Student: The target is an ImmA/IrrE family metallo-endopeptidase from Corynebacterium, possibly just one domain of it: MTKSLHDLATLHHIHITWHTGGPKGAWLPSTRQISLRADMSDTQTLCTLAHELGHALQRHHACSDGKQERQADKWAANTLITIDEYAQAELLHDGHPGAIADELGVTRHLVEAWQSIYENQLTLRKAA

The starting design is a 72-residue minibinder: MSEEEKKLKKAKEEVKEVVKKKLKKHSKKGGKHKVYKLYVYDLIDAAKSEEDLDKLFEKVLKKIEEKRKNNN

Predicted complex (target, then binder):
Amino acid sequence: MTKSLHDLATLHHIHITWHTGGPKGAWLPSTRQISLRADMSDTQTLCTLAHELGHALQRHHACSDGKQERQADKWAANTLITIDEYAQAELLHDGHPGAIADELGVTRHLVEAWQSIYENQLTLRKAA
Amino acid sequence: MSEEEKKLKKAKEEVKEVVKKKLKKHSKKGGKHKVYKLYVYDLIDAAKSEEDLDKLFEKVLKKIEEKRKNNN
């Protein structure tokens, strides 16, 4: 998964760098760079990279707002979590979000973002 | 609707009901397998033949039974 995201960044001419201190990640559109904080777990690094790629591929500005943050989370959730993987983890762990996150190798925050997206999609399907 | 289409539609509704009952037995409050149930219903609806439906049904039942045995 992380190798796949690195390949995607390369395809789009996005350079990945590392920093100490400060925010977990940053999308720097002027230089087409994603910077990741070096002191994170593998899971946190993966989810942060996916979030920043969400900003980059949706061409967000450096100072994102709440809508852009939700769009980046949506992109990361849809990229890292498939419906098949989620459904199987839900069955195995009786819907417990922390256990699902551990099974999927993502943060609990991203699982919750995915759940919110799925529930909104159900509402739109019924309203259509 | 052809007789084959009517038979497939009826089989789909039967399979959905069995899956629903099996999941309810494993979740006393319900709602714990909400996404799994709806995901399986979408797969059932997408089946194009009774053969495909039967293969899907067998896989789903096996997965649910494996979960139940592991909890015992």

Where do they meet?

Tutor: On a mostly helical surface of the target, running from I83 to L92 and from W114 to R125, plus the loop holding D94 and G95. It mixes hydrophobic side chains with charged ones, mainly acidic. The binder presents its second helix, the loop before it and part of its third helix. All the complexes here are modeled, and the binding outcomes are predictions drawn from them. Each mutant is compared with the reference, the best design so far.

Student: Binder K67, in the third helix, packs against target L91 and L92 and forms a salt bridge with D94. With K to Y at position 67, would you expect a stronger or weaker binder?

Tutor: Weaker, by prediction. Tyrosine still meets both leucines, and it packs against D94 and hydrogen bonds to it. But it is neutral, and that bond probably cannot replace the charge pairing. Lysine offers both a greasy stem and a positive tip.

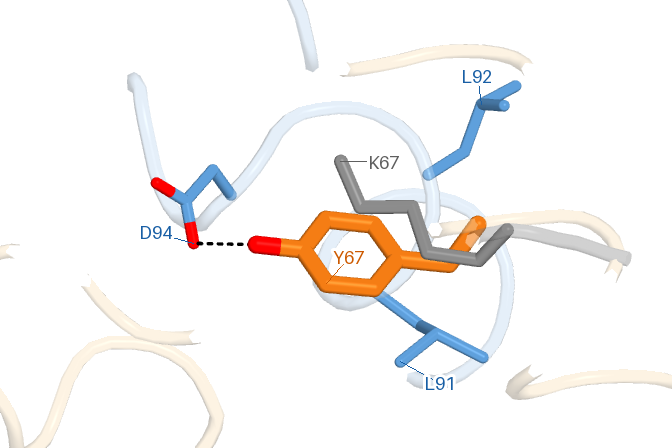
K to Y at binder position 67 beside target L91, L92 and D94, with the old side chain gray, the new one orange and target residues blue. Throughout, dashed lines are the polar contacts of just the one model drawn; the text counts only contacts that most of the models share.

Student: Binder K34, in the second helix, makes a backbone hydrogen bond to target E90 and a salt bridge with E119. Is K to G at position 34 predicted to gain or lose affinity?

Tutor: Likely to lose it. The backbone bond survives, but the salt bridge goes with the side chain. That may account for the drop, though glycine can also loosen a helix.

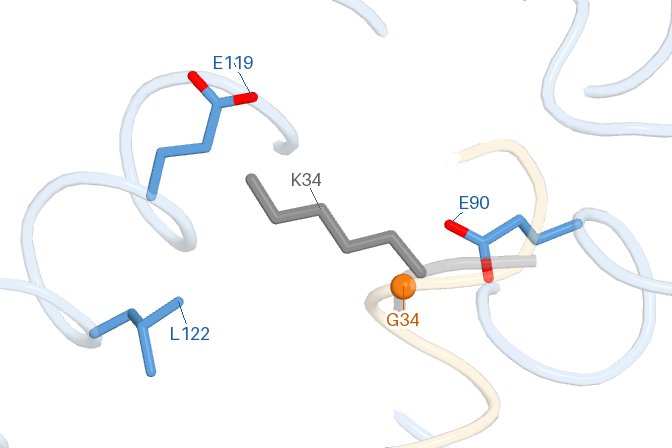
K to G at binder position 34, with target E90, E119 and L122.

Student: In the binder's loop, K32 rests against target D94. How should K to L at position 32 rank?

Tutor: Level with the reference in predicted binding, so lysine stays. Leucine rests against D94 too. This lysine makes no salt bridge, which may be why its charge is dispensable.

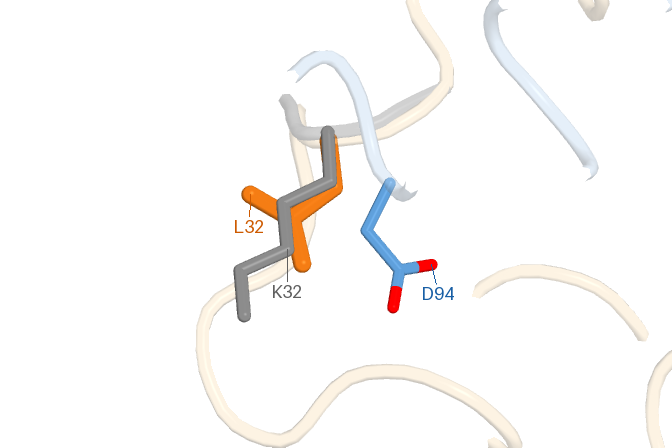
K to L at binder position 32, with target D94.

Student: Binder V35, in the second helix, nestles among target Y86, E90, W114 and Y118, and its backbone hydrogen bonds to E90. Should I prioritize V to Y at position 35?

Tutor: No, predicted binding falls sharply. Tyrosine keeps the backbone bond, reaches Q115 and E119, and even hydrogen bonds to E119, but it loses W114. The ring seems too large for the hollow that valine fills, and added contacts do not make up for a poor fit.

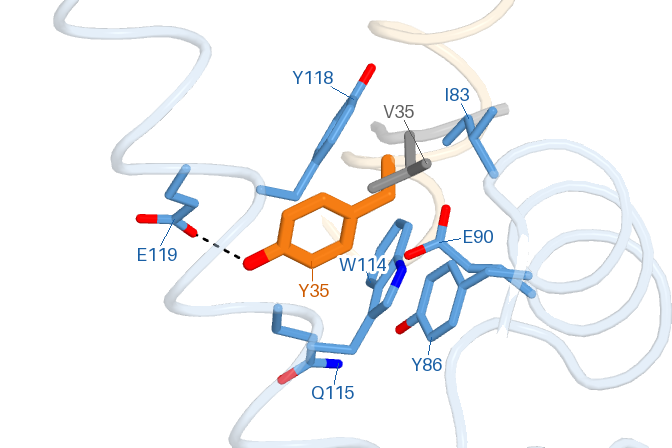
V to Y at binder position 35, with target Y86, E90, W114, Q115, Y118 and E119.

Student: Further along that helix, Y39 lies on target I83, D84 and A87 and hydrogen bonds to D84. Is Y to W at position 39 predicted to bind more tightly than the reference?

Tutor: Yes, more tightly in the model, and this mutant becomes the reference. Tryptophan gives up the hydrogen bond but keeps the packing and extends it to Q88, while binder V35 picks up target A87. Broader coverage might help, though that is only an inference.

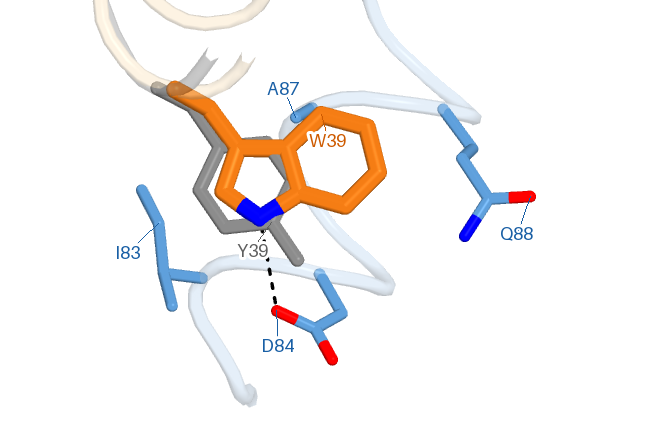
Y to W at binder position 39, with target I83, D84, A87 and Q88.

Student: Binder D42, also in the second helix, forms a salt bridge with target R125. Would D to N at position 42 be expected to bind more weakly or more strongly?

Tutor: More weakly, most likely. Asparagine only grazes R125. It has nearly the shape of aspartate without the charge, which points to the charge as the useful feature.

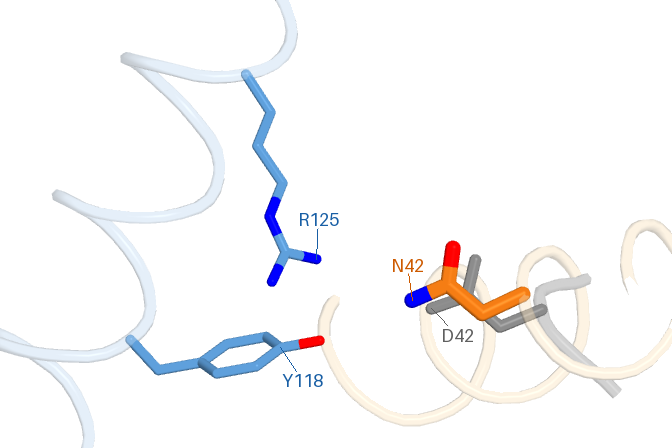
D to N at binder position 42, with target Y118 and R125.

Student: Binder Y36, in the same helix, packs against target A87 and L91, with a backbone hydrogen bond to E90. Going by the predictions, would you call Y to F at position 36 stronger or weaker?

Tutor: Neither; predicted binding is comparable, so tyrosine stays. Phenylalanine keeps those contacts, suggesting that the hydroxyl adds little. Elsewhere, binder K63 gains a hydrogen bond to target Q88, and binder K67 slips off L92.

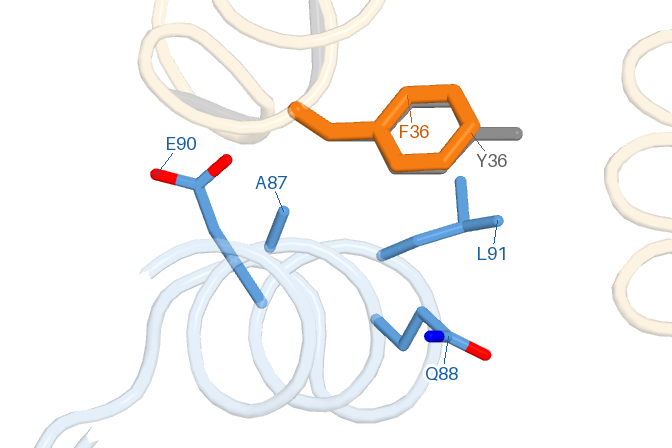
Y to F at binder position 36, with target A87, Q88, E90 and L91.

Student: Back to binder V35, which now touches target A87 as well as Y86, E90, W114 and Y118. Would V to I at position 35 gain or lose predicted affinity?

Tutor: It is expected to lose a great deal. Isoleucine keeps the backbone bond to E90, but trades packing on A87 and E90 for Q115 and E119. Binder W39 leaves target Q88, while binder K32 gains a backbone hydrogen bond with target G95. Even one extra carbon seems enough to change how the helix sits.

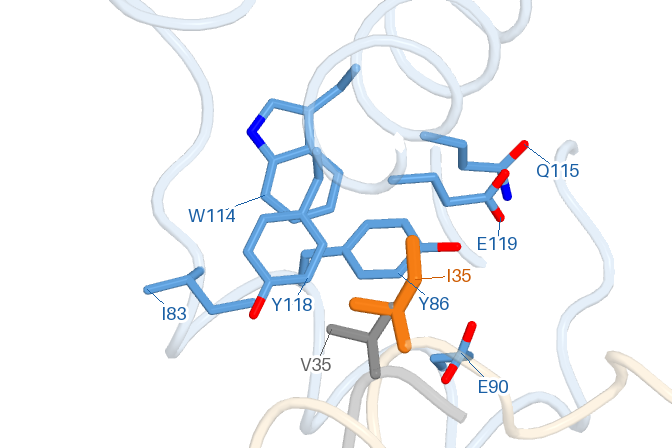
V to I at binder position 35, with target Y86, E90, W114, Q115, Y118 and E119.

Student: Binder Y36 has its ring on target A87 and L91. Where would Y to R at position 36 rank?

Tutor: Far below the reference, as computed. The mutant has no reliable placement on the target, so I cannot describe its contacts. Since phenylalanine is tolerated, a plausible reading is that this nonpolar patch suits a ring much better than a flexible, charged chain.

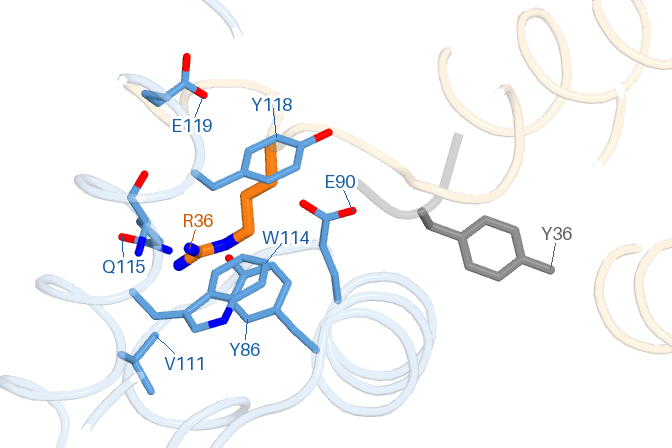
Y to R at binder position 36, overlaid on the earlier design's pose, with target Y86, E90, W114, Y118 and their neighbors.

Student: Binder W39 covers target I83, D84, A87 and Q88. Should I prioritize W to H at position 39?

Tutor: Yes, predicted binding rises, and this is the new reference. Histidine stays on I83, D84 and A87 but leaves Q88, and binder V35 loses A87. Those are the very contacts tryptophan added, so coverage cannot explain the order of the three rings. A small polar ring may suit the neighborhood of D84, but the contacts do not settle it.

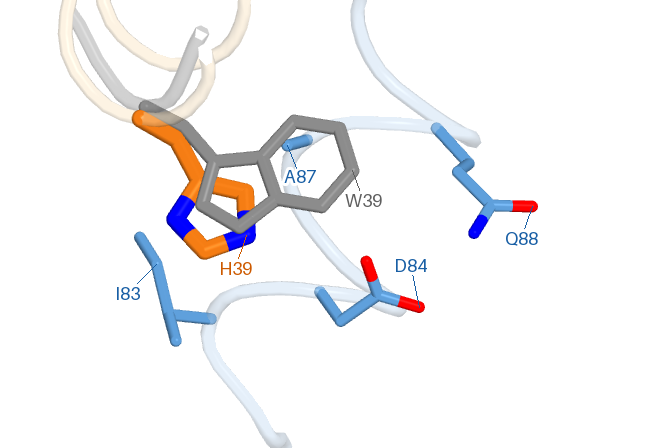
W to H at binder position 39, with target I83, D84, A87 and Q88.

Student: In the binder's loop, H33 packs against target L91 and hydrogen bonds to D94. Is H to P at position 33 predicted to bind more tightly?

Tutor: No, less tightly, the prediction says. Proline still meets L91 but cannot donate a hydrogen bond, and binder K32 also loses touch with D94. The loop probably needs its hold on that aspartate.

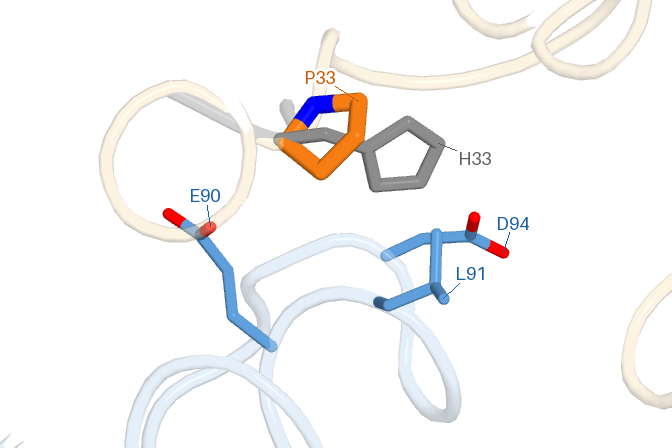
H to P at binder position 33, with target E90, L91 and D94.

Student: With H39 in the binder, V35 sits among target Y86, E90, W114 and Y118. Would you expect V to Y at position 35 to be weaker or stronger in this background?

Tutor: Much weaker, most likely. Again tyrosine swaps W114 for Q115 and E119, hydrogen bonding to the latter. Binder L38 gains contact with target Y118, to no avail. The repeat supports a size limit that belongs to the pocket itself.

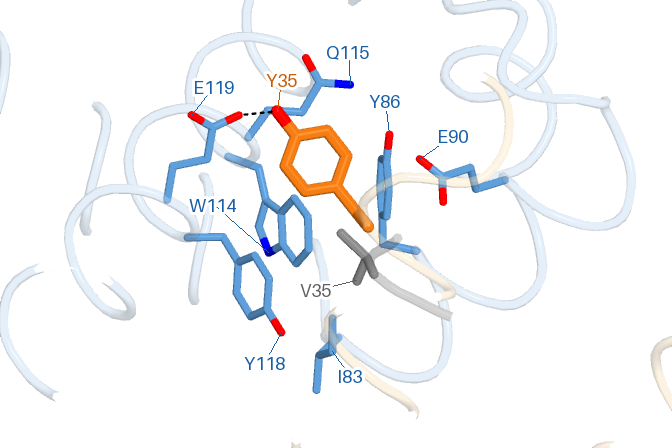
V to Y at binder position 35 in the H39 background, with target Y86, E90, W114, Q115, Y118 and E119.

Student: Binder N71, at the end of the third helix, has no lasting contact with the target. Is N to E at position 71 expected to make a stronger or weaker binder?

Tutor: Neither; it is predicted to be much as before, and asparagine stays. Glutamate brings a negative charge near target D94, but so close to the chain's end it can perhaps move away at little cost.

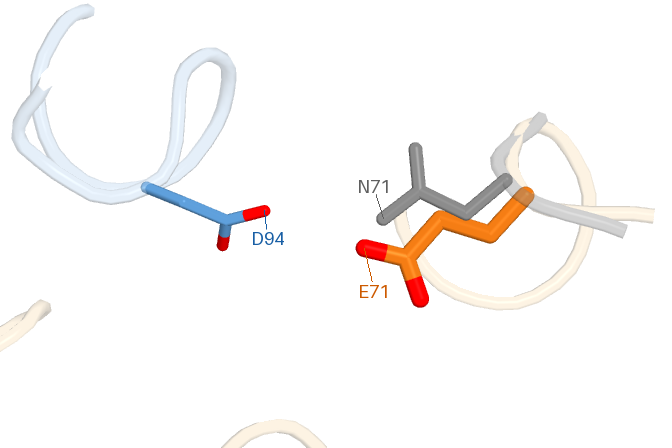
N to E at binder position 71, with target D94.

Student: Return to binder H33, with its packing on target L91 and hydrogen bond to D94. Is H to Q at position 33 predicted to gain or lose affinity?

Tutor: Likely to lose heavily. Glutamine makes no consistent contact, and the binder shifts on the target. Binder K32 leaves D94, and binder K34 loses its backbone bond to E90. Glutamine can donate hydrogen bonds, so that ability alone seems insufficient. Histidine may anchor the loop by packing and bonding at once.

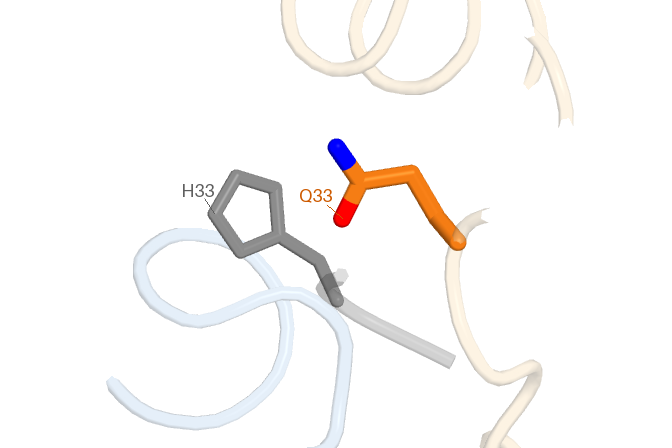
H to Q at binder position 33, with the old binder overlaid on the new pose and no target residue near enough to draw.

Student: Binder K34 holds target E90 through its backbone and E119 through its charge. How would K to N at position 34 rank?

Tutor: Below the reference in the prediction. Asparagine merely brushes E90, and both interactions are gone. Binder K32 also leaves target D94, though binder K63 gains a hydrogen bond to Q88. Glycine and asparagine both forfeit the salt bridge, making it the likely common cause.

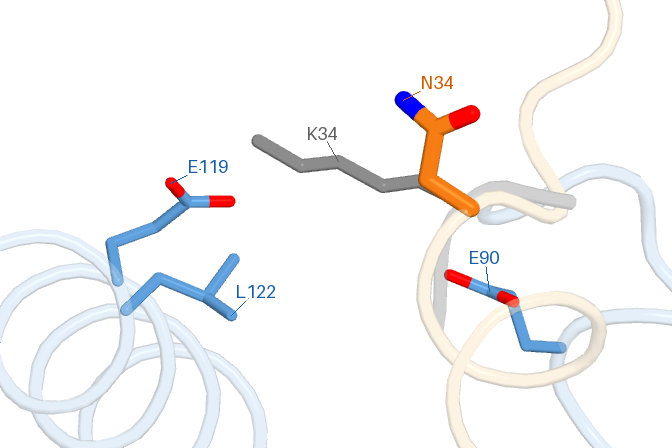
K to N at binder position 34, with target E90, E119 and L122.

Student: Binder H26, in the first helix, makes no regular contact with the target. Should I prioritize H to L at position 26?

Tutor: Yes, computed binding rises, and this mutant takes over as the reference. Leucine only just reaches target L91, while binder K67 gains a hydrogen bond to the backbone of L92. So light a touch hardly explains the gain; leucine may act indirectly, by steadying the binder's helices.

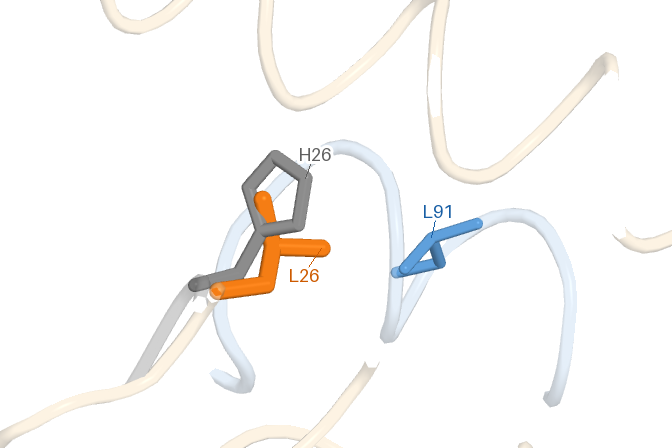
H to L at binder position 26, with target L91.

Student: Binder K32 still leans on target D94. Is K to P at position 32 expected to bind more tightly?

Tutor: No, about as tightly in the model, so lysine stays. Proline skims E90, D94 and G95, and binder V35 regains target A87. As with leucine, this side chain appears to matter little.

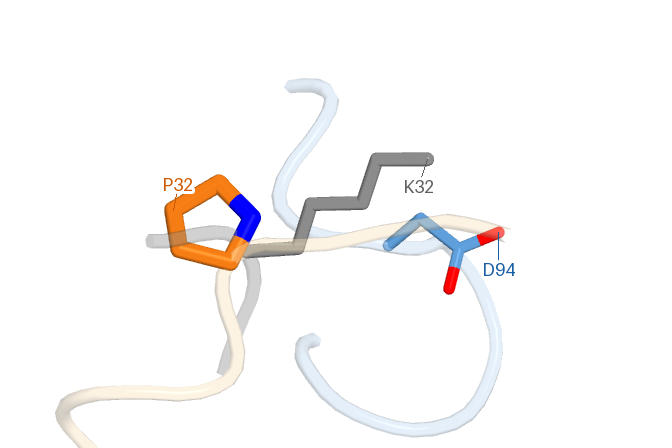
K to P at binder position 32, with target D94.

Student: Which design comes out best overall?

Tutor: The one carrying H to L at position 26 and, by way of tryptophan, Y to H at position 39: MSEEEKKLKKAKEEVKEVVKKKLKKLSKKGGKHKVYKLHVYDLIDAAKSEEDLDKLFEKVLKKIEEKRKNNN

It is predicted to bind far better than the start, with a confidently modeled interface in which binder H39 also hydrogen bonds to target D84.

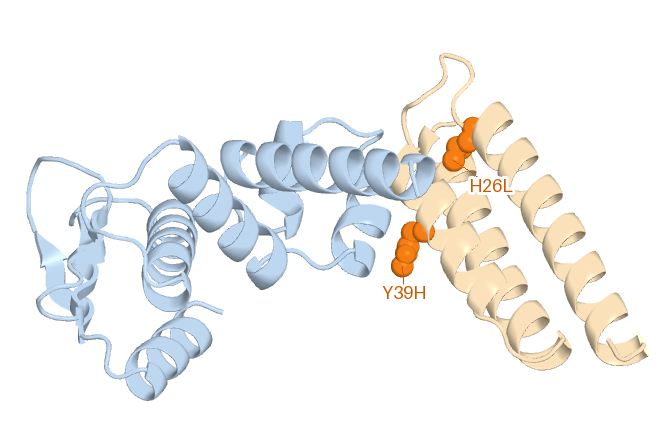
The final complex, with the target pale blue, the binder pale orange and side chains that differ from the start as orange spheres.

Student: So what does this target want from a binder?

Tutor: The predictions favor a snug nonpolar center ringed by matched charges. At the center, they favor valine at binder position 35, among target Y86, W114 and Y118, and tyrosine or phenylalanine at 36, over A87 and L91. Histidine is preferred at 33, linking target L91 and D94, and at 39, beside I83 and D84. Around these, they favor binder K34 against target E119, K67 against D94 and D42 against R125. Leucine at 26 helps, perhaps indirectly, while 32 and 71 tolerate the edits tried.

They argue against extra bulk at 35, arginine at 36, proline or glutamine at 33, and neutral replacements in the salt bridges, even when the new side chain adds a contact.